# Mutating a minibinder against a transferrin-binding protein B-type barrel

The target is the transferrin-binding protein B C-lobe/N-lobe beta barrel domain-containing protein from Acidobacteriota.

Target sequence, possibly a single domain: MPNISGSFSGRATSQTTISLPDIPDHAMNLMEVTGLQKSSDEKWNEARITYWGAADLIAGNGPQRGYFVNEHPDGDRDFGTFEGKIATAGGQVTIEGNWKYAGGTGKFKGITGGGTYKGRATSPVELENSWEGTYQLTAKTQAA

Starting minibinder, 65 residues: ILYDELSPEEQAIVWAAWKELAAKNFGPELKKAARAIMKSEKMQAVVRQLMGQNKLDTLRRVAAQ

Structure prediction before any mutation:
């Protein structure tokens, strides 16, 4: 399976945090983030990513999960899921986890694969994220 | 997003409060930022949206000290 990697600077376009009263410092967070992909592979470069994430945080630590969509310059799409964790330590907020393709269109039709991601917050609404993994493209199966 | 409607100075104040809260550093920098936030309904709305009501309540308590 071929290797692939990239990075993006993300900015929140929607975010909501709901505080829970059940235990100290418990919050649920929902966010929509957009960014522009940078990759050395031309097929992945310059896609506009949007992701939607939900997190369950105690003192800024806990699981996150969500969905991503990349809109490529030619109109093709790839999309999938992620799951991982958010960590807060020493005033730094970081994310890490795994992502997986769920599908795509055009040149990404039938794409499978996945990998890891790692990122850090650079402001209340911005992050830097890098990712890597493997993928496989299968020929479109034709129905007669 | 409400954060984008803040001036650069207001964004810096919210960012400072965010960092100090994440570090659990309840010193003079957090107090200064909290006091500024409590004088601005716009910054308070941003904090509530991004960090939740409990963090806004914490900043209110810090500002009152």
């Amino acid at each position: 399976m071929p290797n692939i990697s990239g990075s993006f600077s993300g900015r929140a376009t929607s975010q909501t945090t709901i505080s829970l009263p059940d235990i100290p410092d418990h919050a649920m967070n929902l966010m929509e983030v957009t960014g522009l992909q940078k990759s050395s592979d031309e097929k992945w470069n310059e896609a506009r990513i949007t992701y939607w994430g939900a997190a369950d945080l105690i003192a800024g630590n806990g699981p996150q999960r969500g969905y991503f969509v990349n809109e490529h310059p030619d109109g093709d799409r790839d999309f999938g899921t992620f799951e991982g964790k958010i960590a807060t330590a020493g005033g730094q907020v970081t994310i890490e986890g795994n992502w997986k393709y769920a599908g795509g269109t055009g040149k990404f039709k039938g794409i499978t694969g996945g990998g890891t991601y790692k990122g850090r917050a650079t402001s209340p609404v911005e992050l830097e994220n890098s990712w890597e993994g493997t993928y496989q493209l299968t020929a479109k199966t034709q129905a007669a | 997003i409400l954060y984008d409607e803040l001036s650069p100075e207001e964004q810096a104040i919210v960012w400072a409060a965010w960092k100090e809260l994440a570090a659990k550093n309840f010193g003079p920098e957090l107090k200064k930022a909290a006091r500024a936030i409590m004088k601005s309904e716009k910054m308070q709305a941003v904090v509530r949206q991004l960090m939740g009501q409990n963090k806004l309540d914490t900043l209110r308590r810090v500002a009152a000290q």

All structures and outcomes here are computed predictions, and none comes from an experiment.

## The binder's loops and flanking helices

Design 1, A23W/G52T, ranks far worse than the start, which remains the running best. Binder Ala23 rests against target Gly90, and Gly52, in a binder loop, grazes target Thr17 and Ser19. The mutant cannot be placed reliably. Tryptophan may be too bulky, or the loop may need glycine's flexibility.

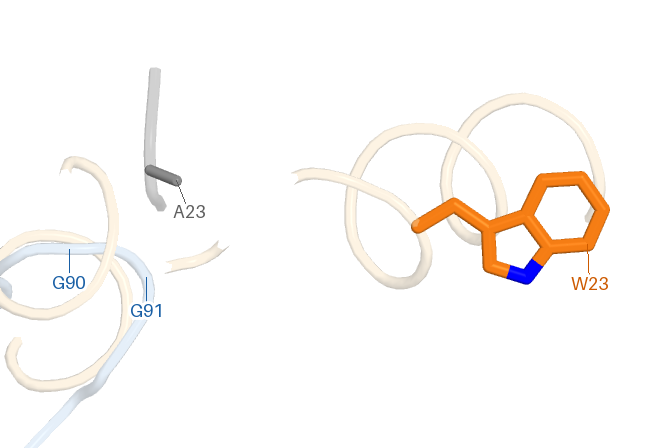
A23W is overlaid on the earlier pose near target Gly90 and Gly91, with the old side chain gray, the new one orange and target residues blue. These views use one predicted model apiece and draw its polar contacts as dashes; the text follows the consensus of the predictions, so the two can differ.

With Y3D/Q53N, design 2, predicted binding is much weaker. Binder Tyr3 covers target Pro124 and Val125, while binder Gln53 makes a backbone hydrogen bond to target Ser19. No trustworthy pose emerges, perhaps because charged aspartate suits that nonpolar patch poorly.

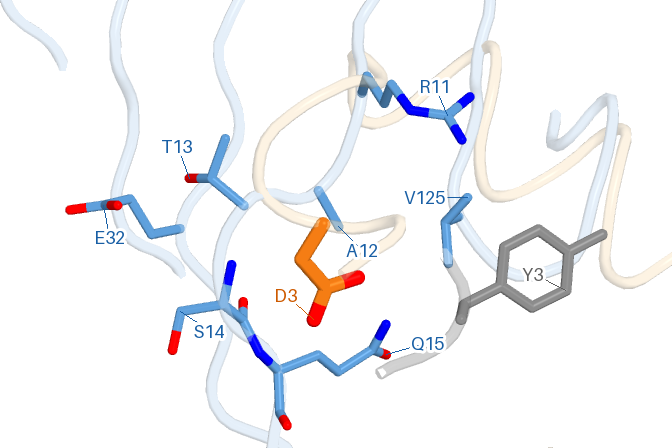
Y3D is overlaid on the earlier pose near target Arg11 to Gln15 and Val125.

Design 3, Y3L/K55T, is strongly disfavored by the calculation. It gives up the binder's Tyr3 ring and the salt bridge from binder Lys55 to target Asp25, and its placement is uncertain. Keeping position 3 hydrophobic is not enough in this pairing.

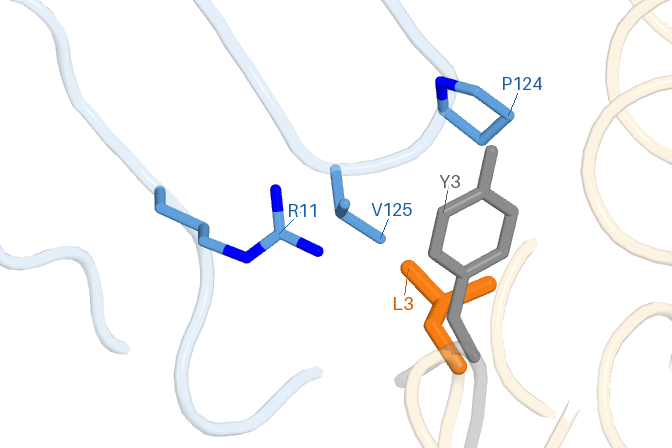
Y3L is shown on the earlier pose with target Arg11, Pro124 and Val125.

In design 4, D4W/K55Y, predicted affinity falls steeply. Uncharged aromatics replace the binder's salt-bridge partners for target Arg11 and Asp25. Those charge pairs may help orient the binder, which now has no dependable pose.

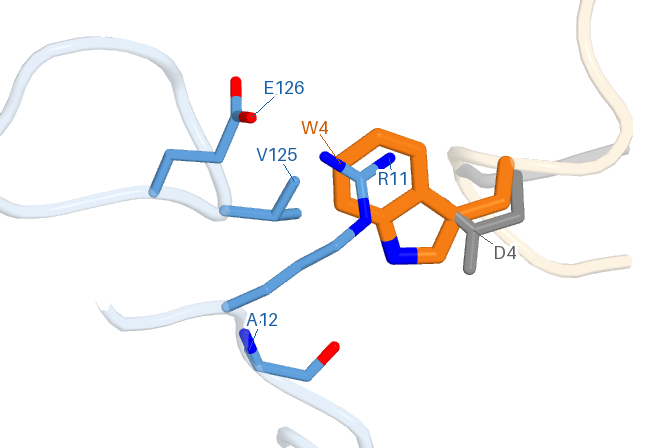
D4W is shown on the earlier pose with target Arg11, Ala12, Val125 and Glu126.

## Along target Arg11 to Ser19

Design 5, M51F/N54S, ranks about level with the start and is not kept. Binder Met51 only brushes target Thr17 and Ser19, whereas Phe51 packs against target Pro124. Binder Ser54 retains the backbone hydrogen bond to target Ser19 but loses asparagine's packing there. The changes may offset each other, or both may matter little.

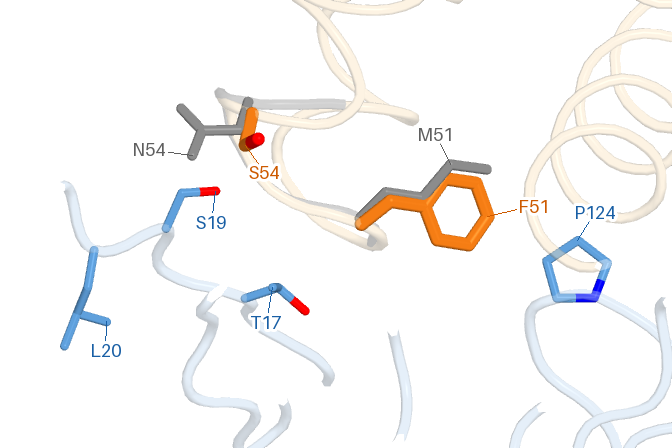
M51F and N54S appear with target Thr17, Ser19, Leu20 and Pro124.

Design 6, I1Q/M51F, has stronger predicted binding and becomes the running best. Binder Gln1 hydrogen-bonds to the backbone of target Ala12, where isoleucine simply packed. Binder Phe51 again meets target Pro124, and aromatic rings often sit well against proline. Either mutation could supply the gain.

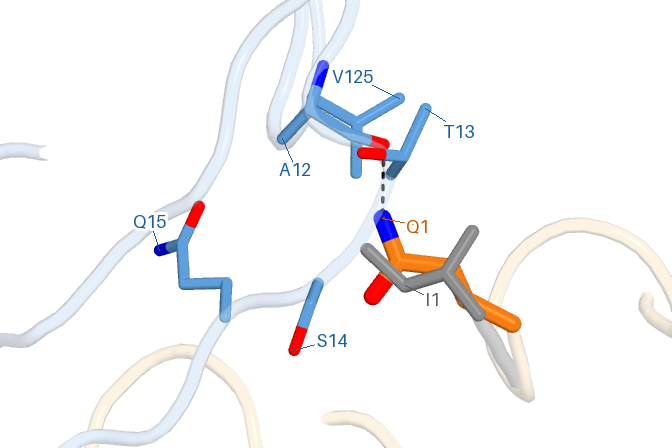
I1Q appears with target Ala12 to Gln15 and Val125.

For design 7, Y3M/D4E, the modelled interaction gets much weaker. Both mutations preserve broad chemical character, yet no convincing pose results. Methionine may cover target Pro124 and Val125 less well than a flat ring, or the longer glutamate may misalign with target Arg11.

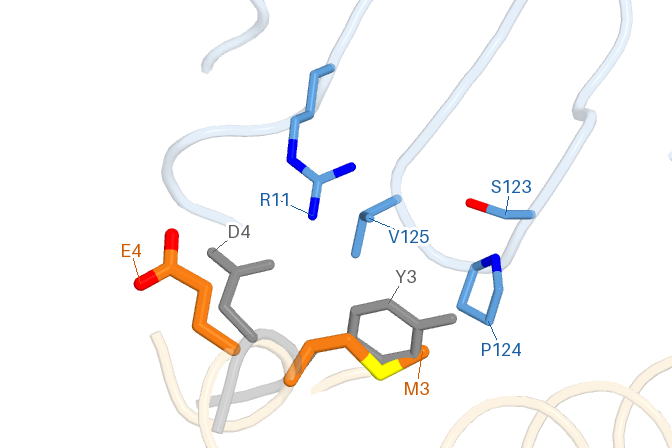
Y3M and D4E are overlaid on the earlier pose near target Arg11, Pro124 and Val125.

Design 8, Q49M/L50I, ranks far below the running best. Binder Met49 preserves the backbone-to-backbone hydrogen bond with target Thr17. Binder Ile50 also keeps its bond to Thr17, but loses leucine's backbone bond to target Gln15 and packs against target Pro124 instead of Gln15 and Val125. Branching close to the backbone may fit poorly beside this strand.

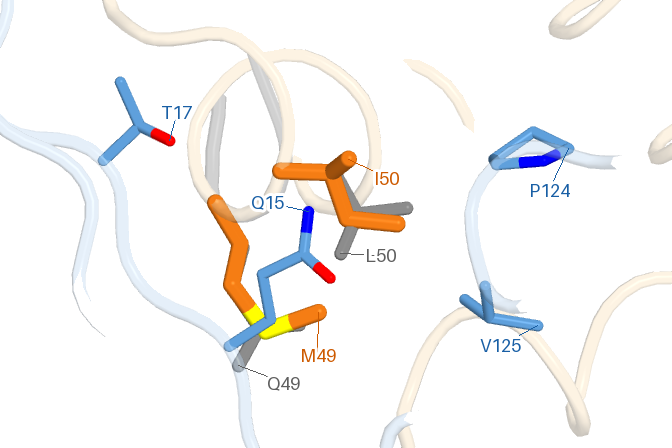
Q49M and L50I appear with target Gln15, Thr17, Pro124 and Val125.

## Target Pro124 and the nearby strands

Predicted affinity rises in design 9, W15F/N54S, and both mutations join the running best. In binder helix 1, Phe15 keeps target Ser123 and Pro124 but releases Thr122. Binder Trp18 gains target Ala121, Thr122 and Ser123, while binder Ala23 loses its packing against target Gly90. Binder Ser54 still bonds to target Ser19. The smaller ring may let the helix settle differently, although neither mutation is tested alone.

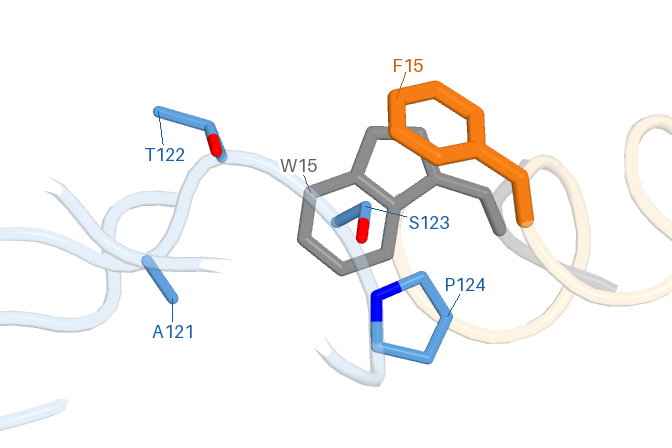
W15F appears with target Ala121 to Pro124.

The calculation disfavors design 10, R48L/Q49H. In binder helix 3, position 48 hardly reaches target Thr17 with either side chain. Binder His49 keeps the Thr17 backbone bond, adds a hydrogen bond to the backbone of target Gln15, and packs against Gln15 and Thr16. Binder Gln1 meanwhile loses target Thr13. These contacts do not readily explain the decline.

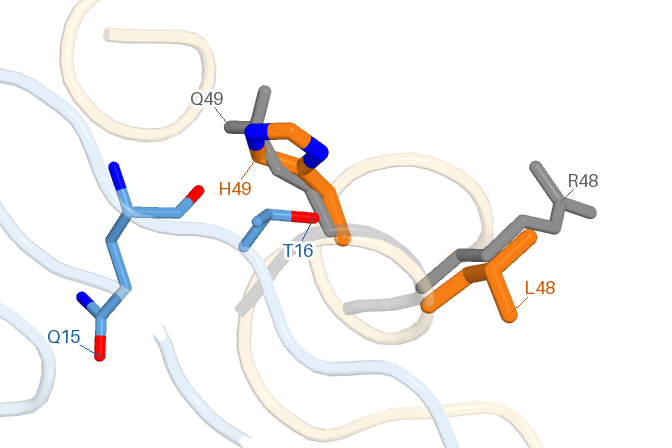
R48L and Q49H appear with target Gln15 and Thr16.

Design 11, Y3R/K55E, gives far weaker predicted binding. It brings a charge to the target's nonpolar Pro124 and Val125, and an acid to target Asp25 where a lysine had paired. Either mismatch could account for the lack of a reliable pose.

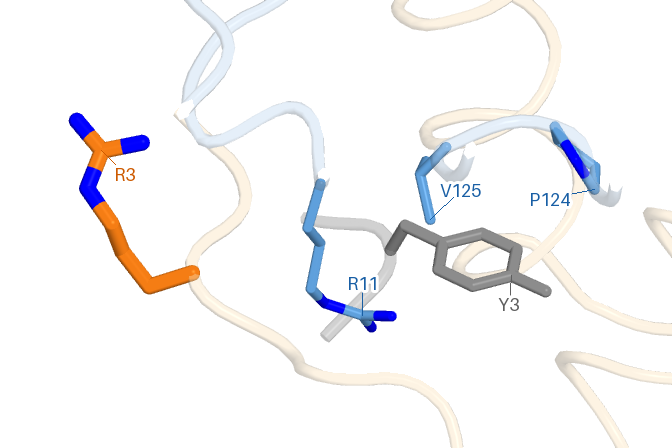
Y3R is overlaid on the earlier pose near target Arg11, Pro124 and Val125.

Q49H/G52Q, design 12, ranks far worse than the running best. Its placement is unresolved, whereas design 10 still docks with His49. Suspicion therefore falls on losing binder Gly52 beside target Thr17 and Ser19, where the loop may have little room for a side chain.

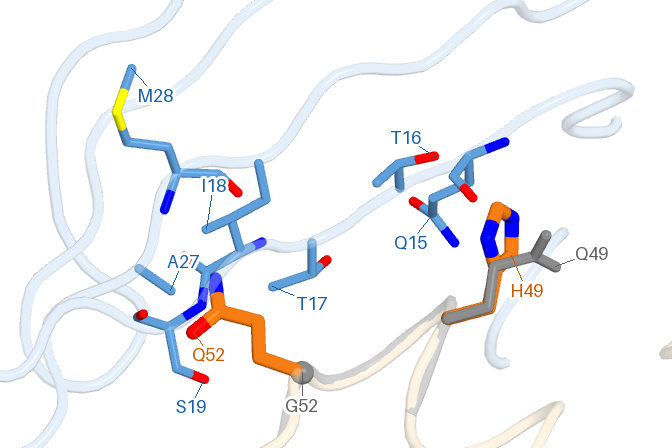
Q49H and G52Q are shown on the earlier pose with target Gln15 to Ser19.

With W18F/L50F in design 13, predicted affinity drops sharply. Binder Trp18 spans target Val93 and Ala121 to Pro124, and binder Leu50 fits against target Gln15 and Val125. Phenylalanine may be too small for the first site or too large for the second, but there is no credible pose to judge from.

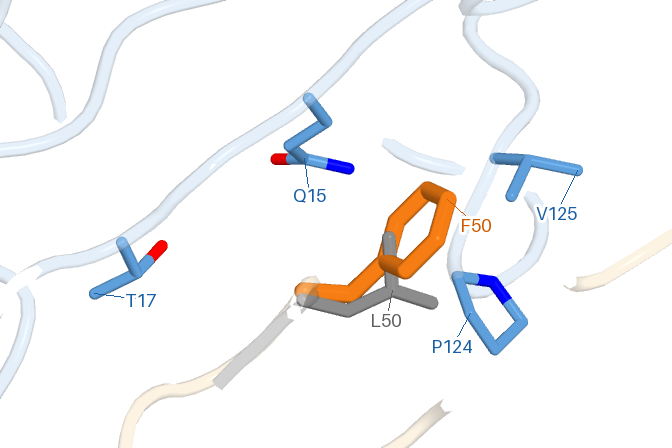
L50F appears with target Gln15, Thr17, Pro124 and Val125.

Design 14, Q1M/F15H, is favored by the calculation and takes over as the running best. Binder Met1 trades glutamine's hydrogen bond for packing across target Ala12, Thr13, Ser14 and Val125. Binder His15 keeps phenylalanine's contacts with target Ser123 and Pro124. The broader reach of flexible, nonpolar methionine is a plausible reason, though histidine may also contribute.

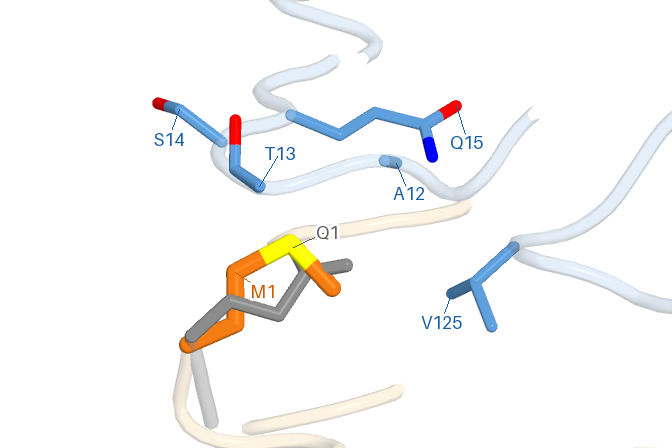
Q1M appears with target Ala12 to Gln15 and Val125.

## Binder helix 1 and the target's Gly90–Gly91 loop

In design 15, W18Y/A22L, the modelled interaction weakens greatly. Binder Tyr18 holds target Ser123 and Pro124 but loses Val93, Ala121 and Thr122. Binder Leu22 keeps target Gly91 and adds Val93. That addition apparently cannot replace tryptophan's wide surface, and leucine may itself crowd the loop.

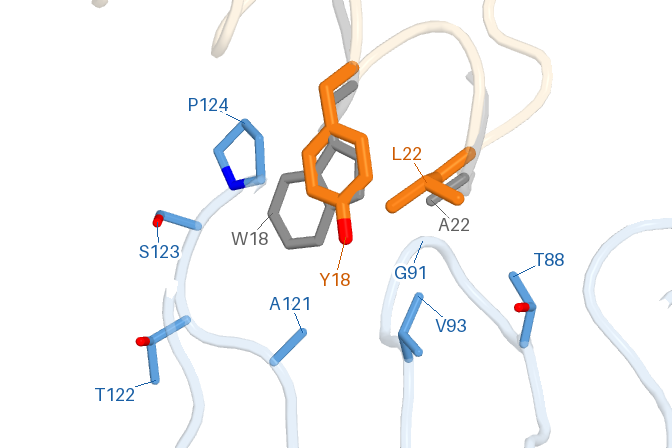
W18Y and A22L appear with target Gly91, Val93 and Ala121 to Pro124.

Design 16, A22V/S54N, leaves predicted binding essentially unchanged and is not carried forward. Binder Val22 reaches beyond target Gly91 to Gln92 and Val93, and binder Asn54 regains packing against target Ser19. However, binder Trp18 loses Val93, so the packing may be largely redistributed.

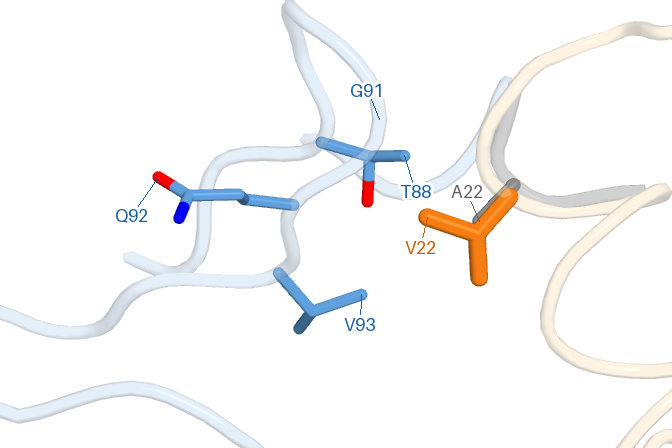
A22V appears with target Thr88, Gly91, Gln92 and Val93.

Design 17, K19R/A23M, ranks worse than the running best. Binder Lys19 skims target Gly91, while Arg19 finds no lasting partner. Binder Met23 packs against Gly91, which alanine only grazed. The contacts offer no clear cause for the loss.

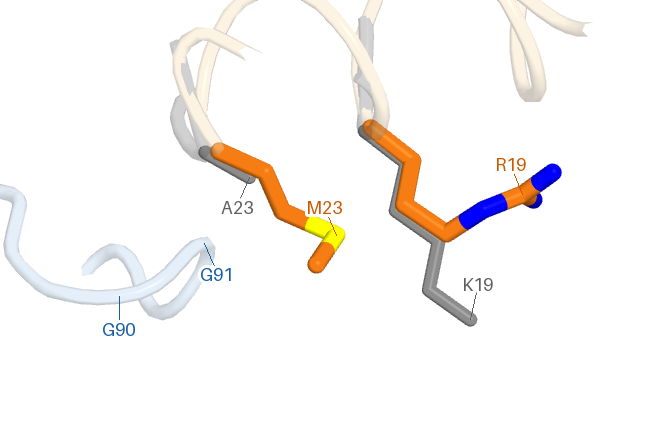
K19R and A23M appear with target Gly90 and Gly91.

## The whole interface

Design 14 is the overall best. It differs from the start by I1M/W15H/M51F/N54S, ranks far better, and has a confidently predicted interface.

Final sequence: MLYDELSPEEQAIVHAAWKELAAKNFGPELKKAARAIMKSEKMQAVVRQLFGQSKLDTLRRVAAQ

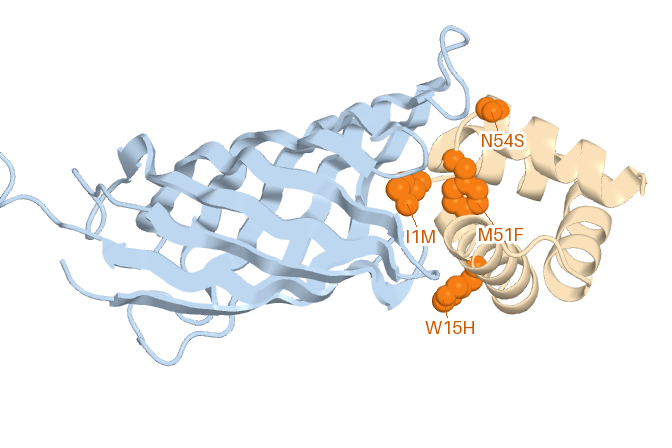
The final complex shows the target in pale blue and the binder in pale orange, with side chains changed from the start as orange spheres.

Because the mutations come in pairs, preferences at single positions are inferences. The predictions favor surrounding target Pro124 with rings: binder Tyr3, Trp18 and Phe51, plus a ring smaller than tryptophan at position 15. They also favor nonpolar binder Met1 and Leu50 against target Val125, and salt bridges from binder Asp4 and Lys55 to target Arg11 and Asp25. Binder positions 49, 50, 53 and 54 supply backbone hydrogen bonds to target Thr17 and Ser19, with serine or asparagine tolerated at 54.

The calculation disfavors designs that replace binder Tyr3, Leu50 or Gly52, shrink Trp18, or alter either salt bridge. Extra bulk at binder positions 22 and 23, facing the target's glycine loop, brings no predicted benefit even when it adds contacts.